# Tuning a minibinder against Lentilactobacillus acylphosphatase

A phenylalanine sits beside a proline on a surface loop of Lentilactobacillus acylphosphatase, offering its aromatic ring to a binder. Nearby lie a glycine-rich loop and a helix bearing an arginine and a tryptophan. Our starting design is a helical minibinder of 82 residues, modelled against this site.

Target sequence: MNDKIQTVKMNASGRVQGVGFRWSTIQLAESLNISGWVKNEIDGSVSILASGESENLAQFIQKIKNSPTPFAKVKSLQVNYIAKRVNKGFNVKY

Starting binder sequence: MSKKEKAVLWMKAFVKGASKKDKREALVAMKELLKERRKELLAEGKSESKAFKKAKKVLKKMEADPKNDKLLVPAAAAFFED

Predicted starting complex, target first:
Amino acid sequence: MNDKIQTVKMNASGRVQGVGFRWSTIQLAESLNISGWVKNEIDGSVSILASGESENLAQFIQKIKNSPTPFAKVKSLQVNYIAKRVNKGFNVKY
Amino acid sequence: MSKKEKAVLWMKAFVKGASKKDKREALVAMKELLKERRKELLAEGKSESKAFKKAKKVLKKMEADPKNDKLLVPAAAAFFED
Repeated sequence: MNDKIQTVKMNASGRVQGVGFRWSTIQLAESLNISGWVKNEIDGSVSILASGESENLAQFIQKIKNSPTPFAKVKSLQVNYIAKRVNKGFNVKY
Repeated sequence: MSKKEKAVLWMKAFVKGASKKDKREALVAMKELLKERRKELLAEGKSESKAFKKAKKVLKKMEADPKNDKLLVPAAAAFFED
């Protein structure tokens, strides 16, 4: 149960673009062995696909929710668990 | 670990590992944050703090020499000084 692979699609709103958010998200994903991508959206939000072991994924979500850079301010974070197989690696998606 | 110490550690890693474009974006974002803080101070009838003035000086110095991206570190420290 604790090592189950889970996948989430997330959207972060607030001061989240241009503040090192995507860079920090990649660093965090690599440190927690999370696969997926991070994308700036036209509306100023950031979308994240994240897949990994449940404990590491929970830590990833919490760190994103609490703003992964000192200059970001995540005002809200939508988190949706989905059934999706995600290839290894974590990159910026354009 | 204090907010200042966390910000300094984060910024040191960011300066070492992030692209030139990302560092320029961070400079722009910090300038916008200073503008927001100045507007708040004016609305409250308050003057600029010592820490605010220090952050402003460091960012102005970096604008004059944008290749000196190491200045983002002391700017981050100044942002989170009391």

Nothing here is measured in a lab: the structures are computed, and each outcome reflects how a prediction rates the interface.

At the start, the target's Phe71 is surrounded by the binder's Trp10 and Met11 from helix 1, Met30 and Leu33 from helix 2, and Ala76, Phe79 and Phe80 from helix 4. The target's Trp23 meets the binder's Trp10, Phe14 and Ala18. Each mutant makes one change to the binder that is the running best, and is compared with it.

1. What does L33N do in helix 2? It is predicted to be harmful. The binder's Leu33 rests against the target's Arg15 and Phe71, whereas asparagine only grazes them. The two side chains have similar shapes, but a polar amide is probably a poorer partner for an aromatic ring and the hydrocarbon stem of an arginine. Leu33 stays.

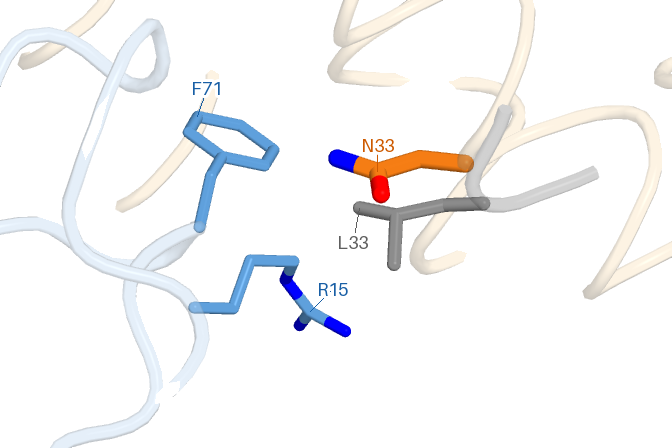
L33N beside the target's Arg15 and Phe71, with the old side chain in gray, the new one in orange and target residues in blue. Each close-up shows one of several predicted models, with close polar atoms joined by dashes; only those that persist from model to model count as bonds in the text.

2. How does F14R fare in helix 1? This mutant ranks far lower and is dropped. The binder's Phe14 lies against the target's Gly20 and Trp23, and with arginine there the binder cannot be placed reliably. That leaves no new contacts to interpret, though a flexible, charged chain plausibly makes a poor substitute for a flat ring.

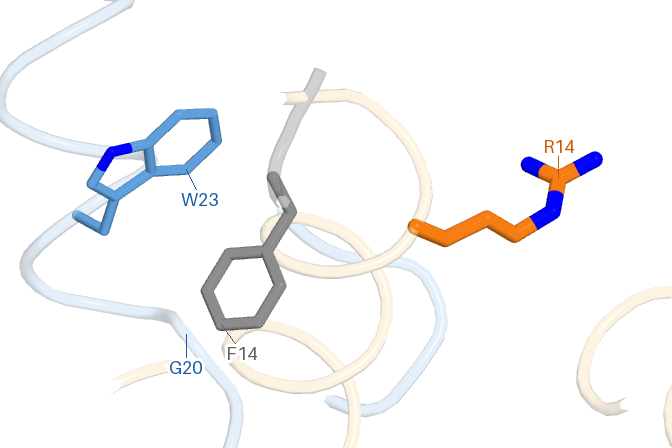
F14R laid onto the earlier design's pose, with the target's Gly20 and Trp23.

3. What about W10S, one turn earlier in the same helix? The change is predicted to be very damaging. The binder's Trp10 touches the target's Gly20, Trp23, Thr69, Pro70 and Phe71, and forms a hydrogen bond with its Ser24. Serine yields no dependable model of the complex, presumably because it is far too small to bridge those residues. Trp10 is kept.

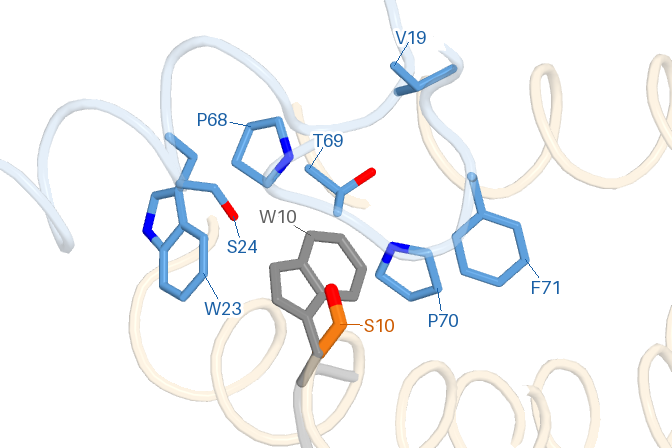
W10S laid onto the earlier design's pose, among target residues including Trp23, Ser24, Pro70 and Phe71.

4. Where does F14G rank? It ranks far lower, so Phe14 remains. Glycine has no side chain to set against the target's Gly20 and Trp23, and the binder's placement again becomes uncertain. The missing ring is a likely cause, and glycine may also loosen the helix.

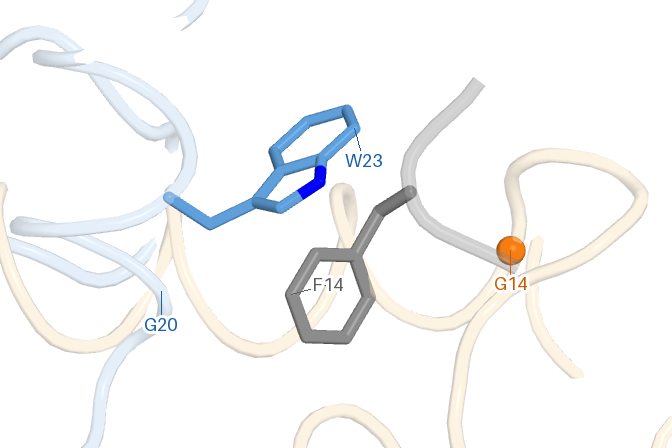
F14G superimposed on the earlier design's pose, next to the target's Gly20 and Trp23.

5. What comes of D22M in helix 2? The mutant ranks far higher and becomes the running best. The binder's Asp22 only brushes the target's Trp23, while methionine settles against both Trp23 and the target's Arg22. The binder's Ala7 also gains contact with the target's Phe71. In this design, covering more of the target's helix may account for the gain.

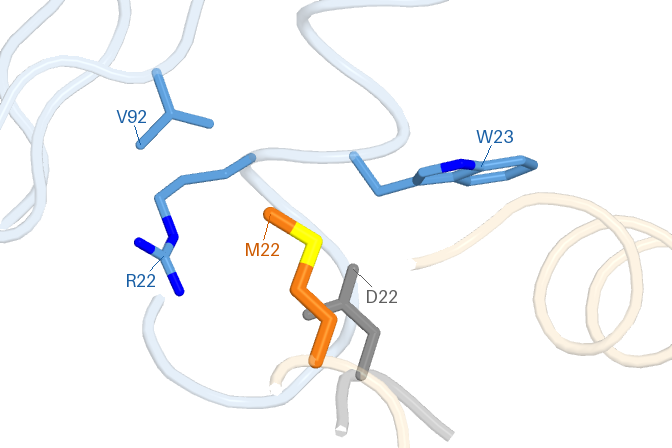
D22M with the target's Arg22, Trp23 and Val92.

6. Does F79Y, in helix 4, alter the ranking? It is predicted to be helpful, and Tyr79 joins Met22 in the running best. The old and new rings both lean on the target's Phe71, so the aromatic pairing is preserved. No partner appears for the added hydroxyl, and the contacts leave the improvement unexplained.

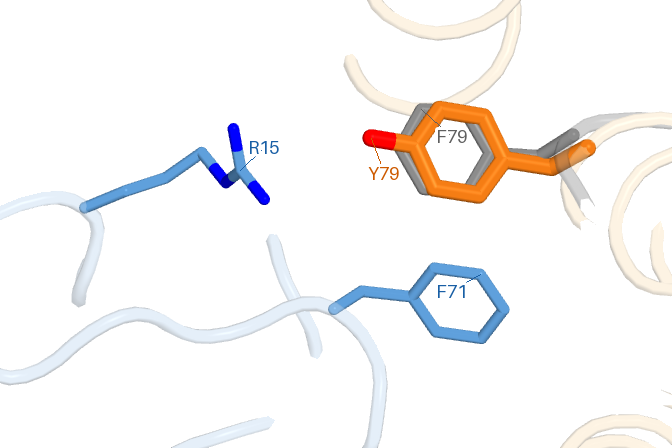
F79Y near the target's Arg15 and Phe71.

7. How does the design respond to L33A? The change is predicted to be very harmful and is discarded. Where leucine reaches the target's Arg15 and Phe71, alanine makes no lasting contact with the target. The binder's Ala29 now meets the target's Gly18, but this apparently cannot make up for the shorter reach at position 33.

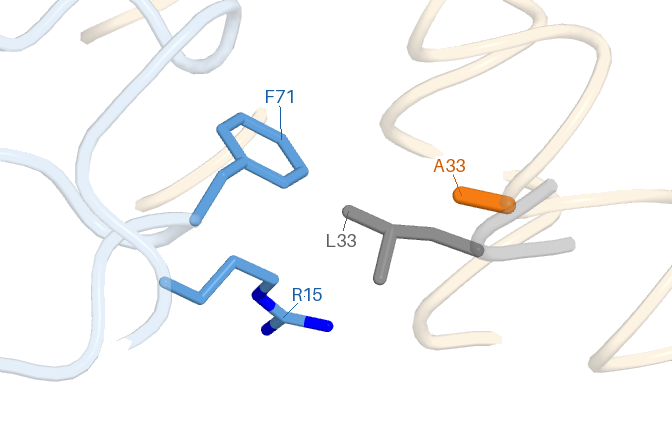
L33A with the target's Arg15 and Phe71.

8. What happens when M22D puts the original aspartate back? It is predicted to be harmless, ranking about level, and the running best keeps Met22. Methionine's contacts with the target's Arg22 and Trp23 give way to a salt bridge with that arginine, so charge pairing may stand in for nonpolar contact. The large gain from D22M is therefore not undone now that the binder has Tyr79, which cautions against treating methionine as essential.

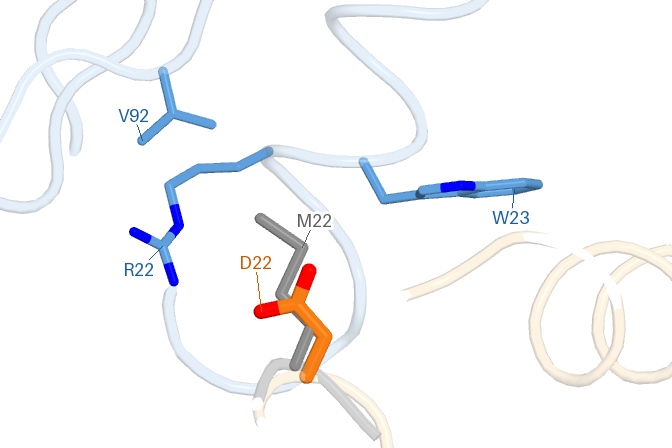
M22D beside the target's Arg22, Trp23 and Val92.

9. What is the effect of L33V? This mutant ranks far lower, and leucine stays. Valine still touches the target's Arg15 but misses its Phe71, while the binder's Ala29 again picks up the target's Gly18. Nonpolar character alone seems insufficient: valine is a carbon shorter and branches next to the backbone, which also suits a helix less well.

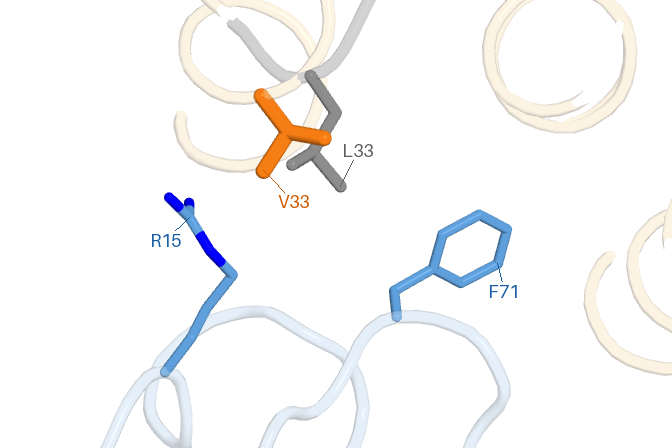
L33V alongside the target's Arg15 and Phe71.

10. How does A26I play out in helix 2? It is predicted to be tolerated, with no real gain, and is not adopted. The binder's Ala26 only skims the target's Gly18, whereas isoleucine reaches its Val19 and Phe71, and the binder's Glu25 gains contact with Gly18. However, the binder's Ala7, Ala76 and Tyr79 all lose touch with Phe71, so gains and losses may cancel.

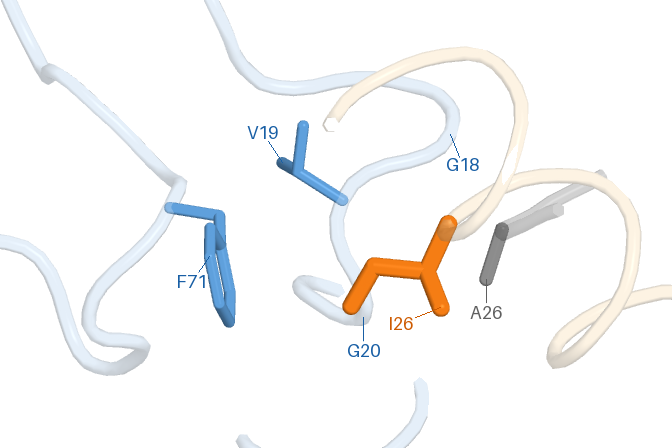
A26I with the target's Gly18, Val19, Gly20 and Phe71.

11. And A26H, at the same position? It is predicted to be advantageous, and His26 enters the running best. Histidine also reaches the target's Val19 and Phe71, and adds a hydrogen bond to the Val19 backbone. Unlike isoleucine, it does so without costing contacts elsewhere, which may be why it comes out ahead of alanine.

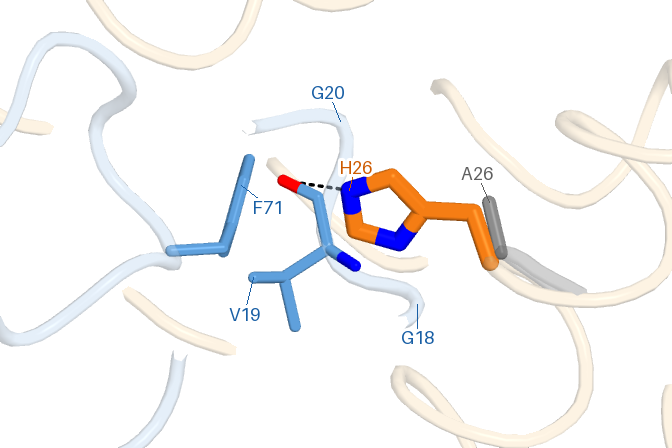
A26H among the target's Gly18, Val19, Gly20 and Phe71.

12. What follows from H26M? The ranking is about unchanged, and His26 is retained. Methionine keeps contact with the target's Val19 but gives up both the backbone hydrogen bond and the contact with its Phe71. Neither seems indispensable, perhaps because a flexible nonpolar chain fits the valine well enough to compensate.

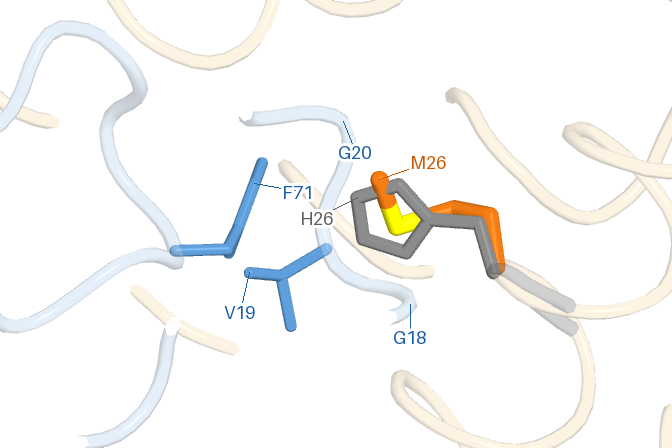
H26M next to the target's Gly18, Val19, Gly20 and Phe71.

13. What does A7Y do in helix 1? It is predicted to be very damaging, so Ala7 stays. Alanine fits against the target's Pro70 and Phe71, while tyrosine touches only the proline. The binder's His26 also loses its hydrogen bond to the target's Val19, suggesting that a bulky ring here disturbs how the binder sits across the site.

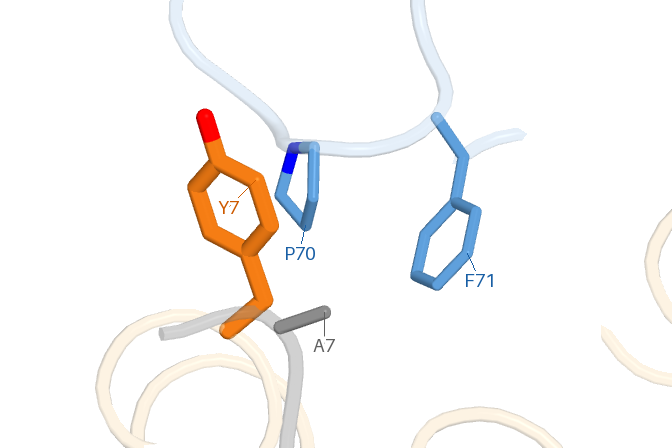
A7Y beside the target's Pro70 and Phe71.

14. How does L33E compare with the running best? It ranks far lower and is set aside. Glutamate forms a salt bridge with the target's Arg15, replacing leucine's close fit against both Arg15 and Phe71. The charge pair apparently does not repay the loss of nonpolar contact, and a carboxylate is a poor neighbour for the face of an aromatic ring.

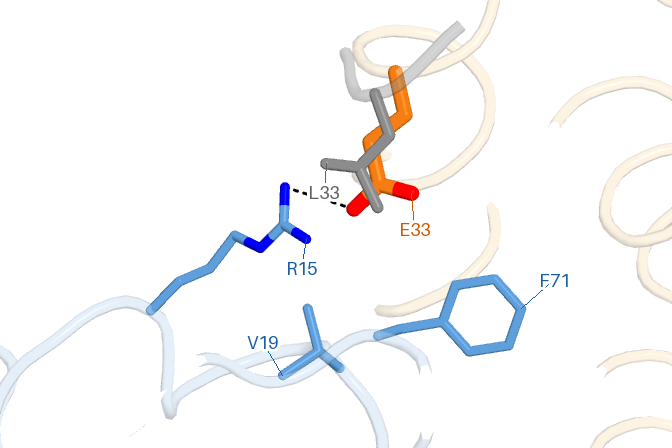
L33E with the target's Arg15, Val19 and Phe71.

15. What results from A29F in helix 2? The mutant ranks lower, and Ala29 remains. Alanine lightly touches the target's Gly18 and Val19, while phenylalanine presses against its Arg15, Val19 and Phe71. Meanwhile the binder's Leu33, Tyr79 and Phe80 lose the target's Arg15, Phe71 and Pro70, respectively. The new ring seems to win its contacts by displacing its neighbours.

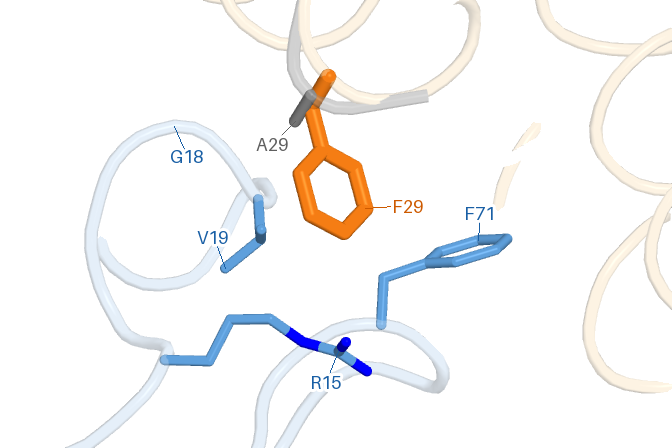
A29F among the target's Arg15, Gly18, Val19 and Phe71.

16. How does W10V fare? It is predicted to be very harmful, and Trp10 stays. Of tryptophan's wide spread of contacts, valine keeps only the target's Pro70, with no hydrogen bond to its Ser24. The binder shifts, and its Leu33 and Tyr79 come away from the target's Phe71. Together with W10S, this suggests that the large indole ring sets the binder's position.

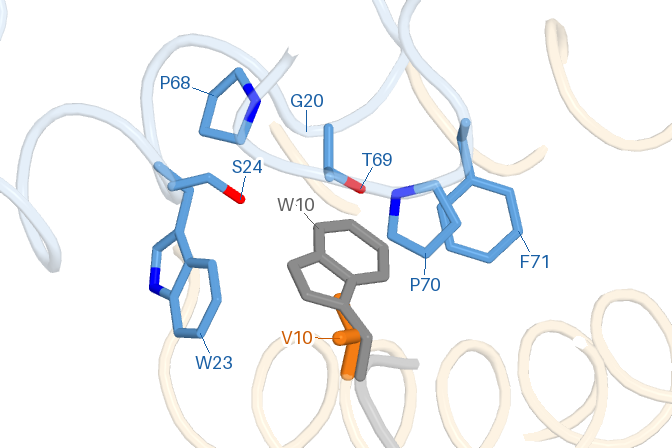
W10V with target residues including Gly20, Trp23, Ser24, Pro70 and Phe71.

17. Where does H26Q land? It ranks far lower, leaving His26 in place. Glutamine still touches the target's Val19 but loses its Phe71, and the hydrogen bond moves to the backbone of the target's Gly20. Methionine also lacks the Phe71 contact and the Val19 bond, yet is predicted to be tolerated, so those losses alone do not explain the drop.

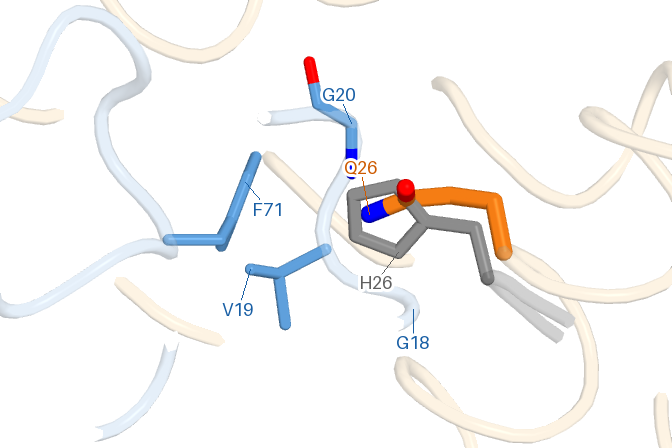
H26Q near the target's Gly18, Val19, Gly20 and Phe71.

18. What does P74L do in helix 4? It is predicted to be harmless, with about the same rank, and is not carried forward. Neither proline nor leucine makes sustained contact with the target here. That probably explains why two residues with such different effects on a backbone give similar outcomes.

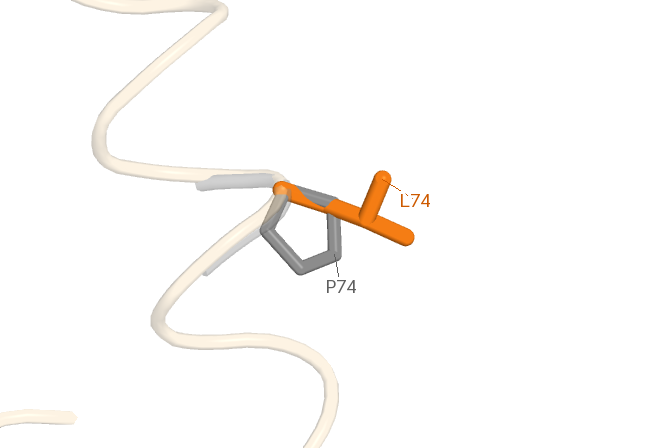
P74L, with no target residue close enough to be drawn.

19. What is the outcome of F14M? This mutant ranks far lower, and Phe14 is kept. Methionine holds on to the target's Trp23 but loses its Gly20, and the hydrogen bond from the binder's His26 moves from the target's Val19 backbone to that of Gly18. Glycine leaves the target's backbone exposed, and a flat ring may cover it better than any of the replacements tried.

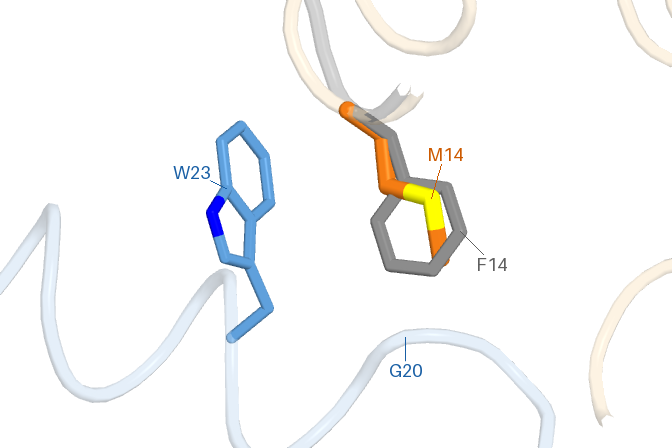
F14M beside the target's Gly20 and Trp23.

The best design overall is D22M+A26H+F79Y, which ranks far higher than the start and has a confidently predicted interface.

Final binder sequence: MSKKEKAVLWMKAFVKGASKKMKREHLVAMKELLKERRKELLAEGKSESKAFKKAKKVLKKMEADPKNDKLLVPAAAAYFED

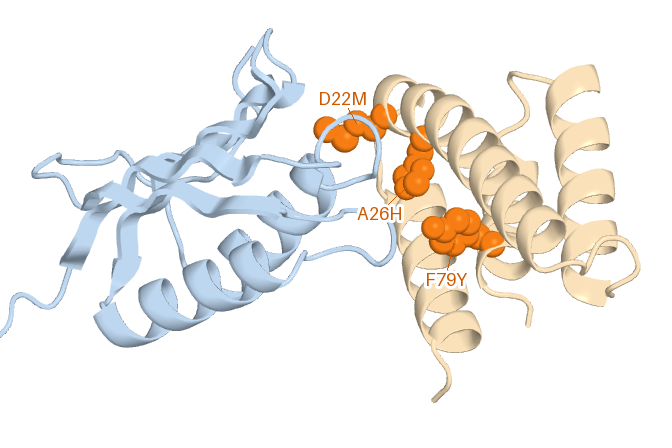
The whole final complex, with the target in pale blue, the binder in pale orange and the side chains of D22M+A26H+F79Y as orange spheres.

What, then, does this target want from a binder? The predictions favor an aromatic anchor on helix 1. Tryptophan at binder position 10 spans the site from the target's Trp23 to its Phe71 and forms a hydrogen bond with its Ser24, while phenylalanine at 14 covers the target's Gly20 and Trp23. They also favor a largely nonpolar enclosure for Phe71, with leucine at binder position 33 reaching both that ring and the target's Arg15, and tyrosine preferred to phenylalanine at 79. The binder's Met11, Met30, Ala76 and Phe80 help line the enclosure, although no mutant tests them.

There is more choice elsewhere on helix 2. At binder position 26, the predictions favor histidine or methionine against the target's Val19 and strongly disfavor glutamine. At 22, methionine suits the target's Arg22 and Trp23, though aspartate ranks about as well in the design where it pairs with the arginine. Position 74 makes no steady contact and accepts leucine as readily as proline.

The predictions argue against giving up the rings at binder positions 10 and 14, and against shorter or polar side chains at 33, even one that forms a salt bridge. They also favor keeping alanine over a bulky ring at 7 and 29, where the added size comes at the expense of contacts the binder already makes.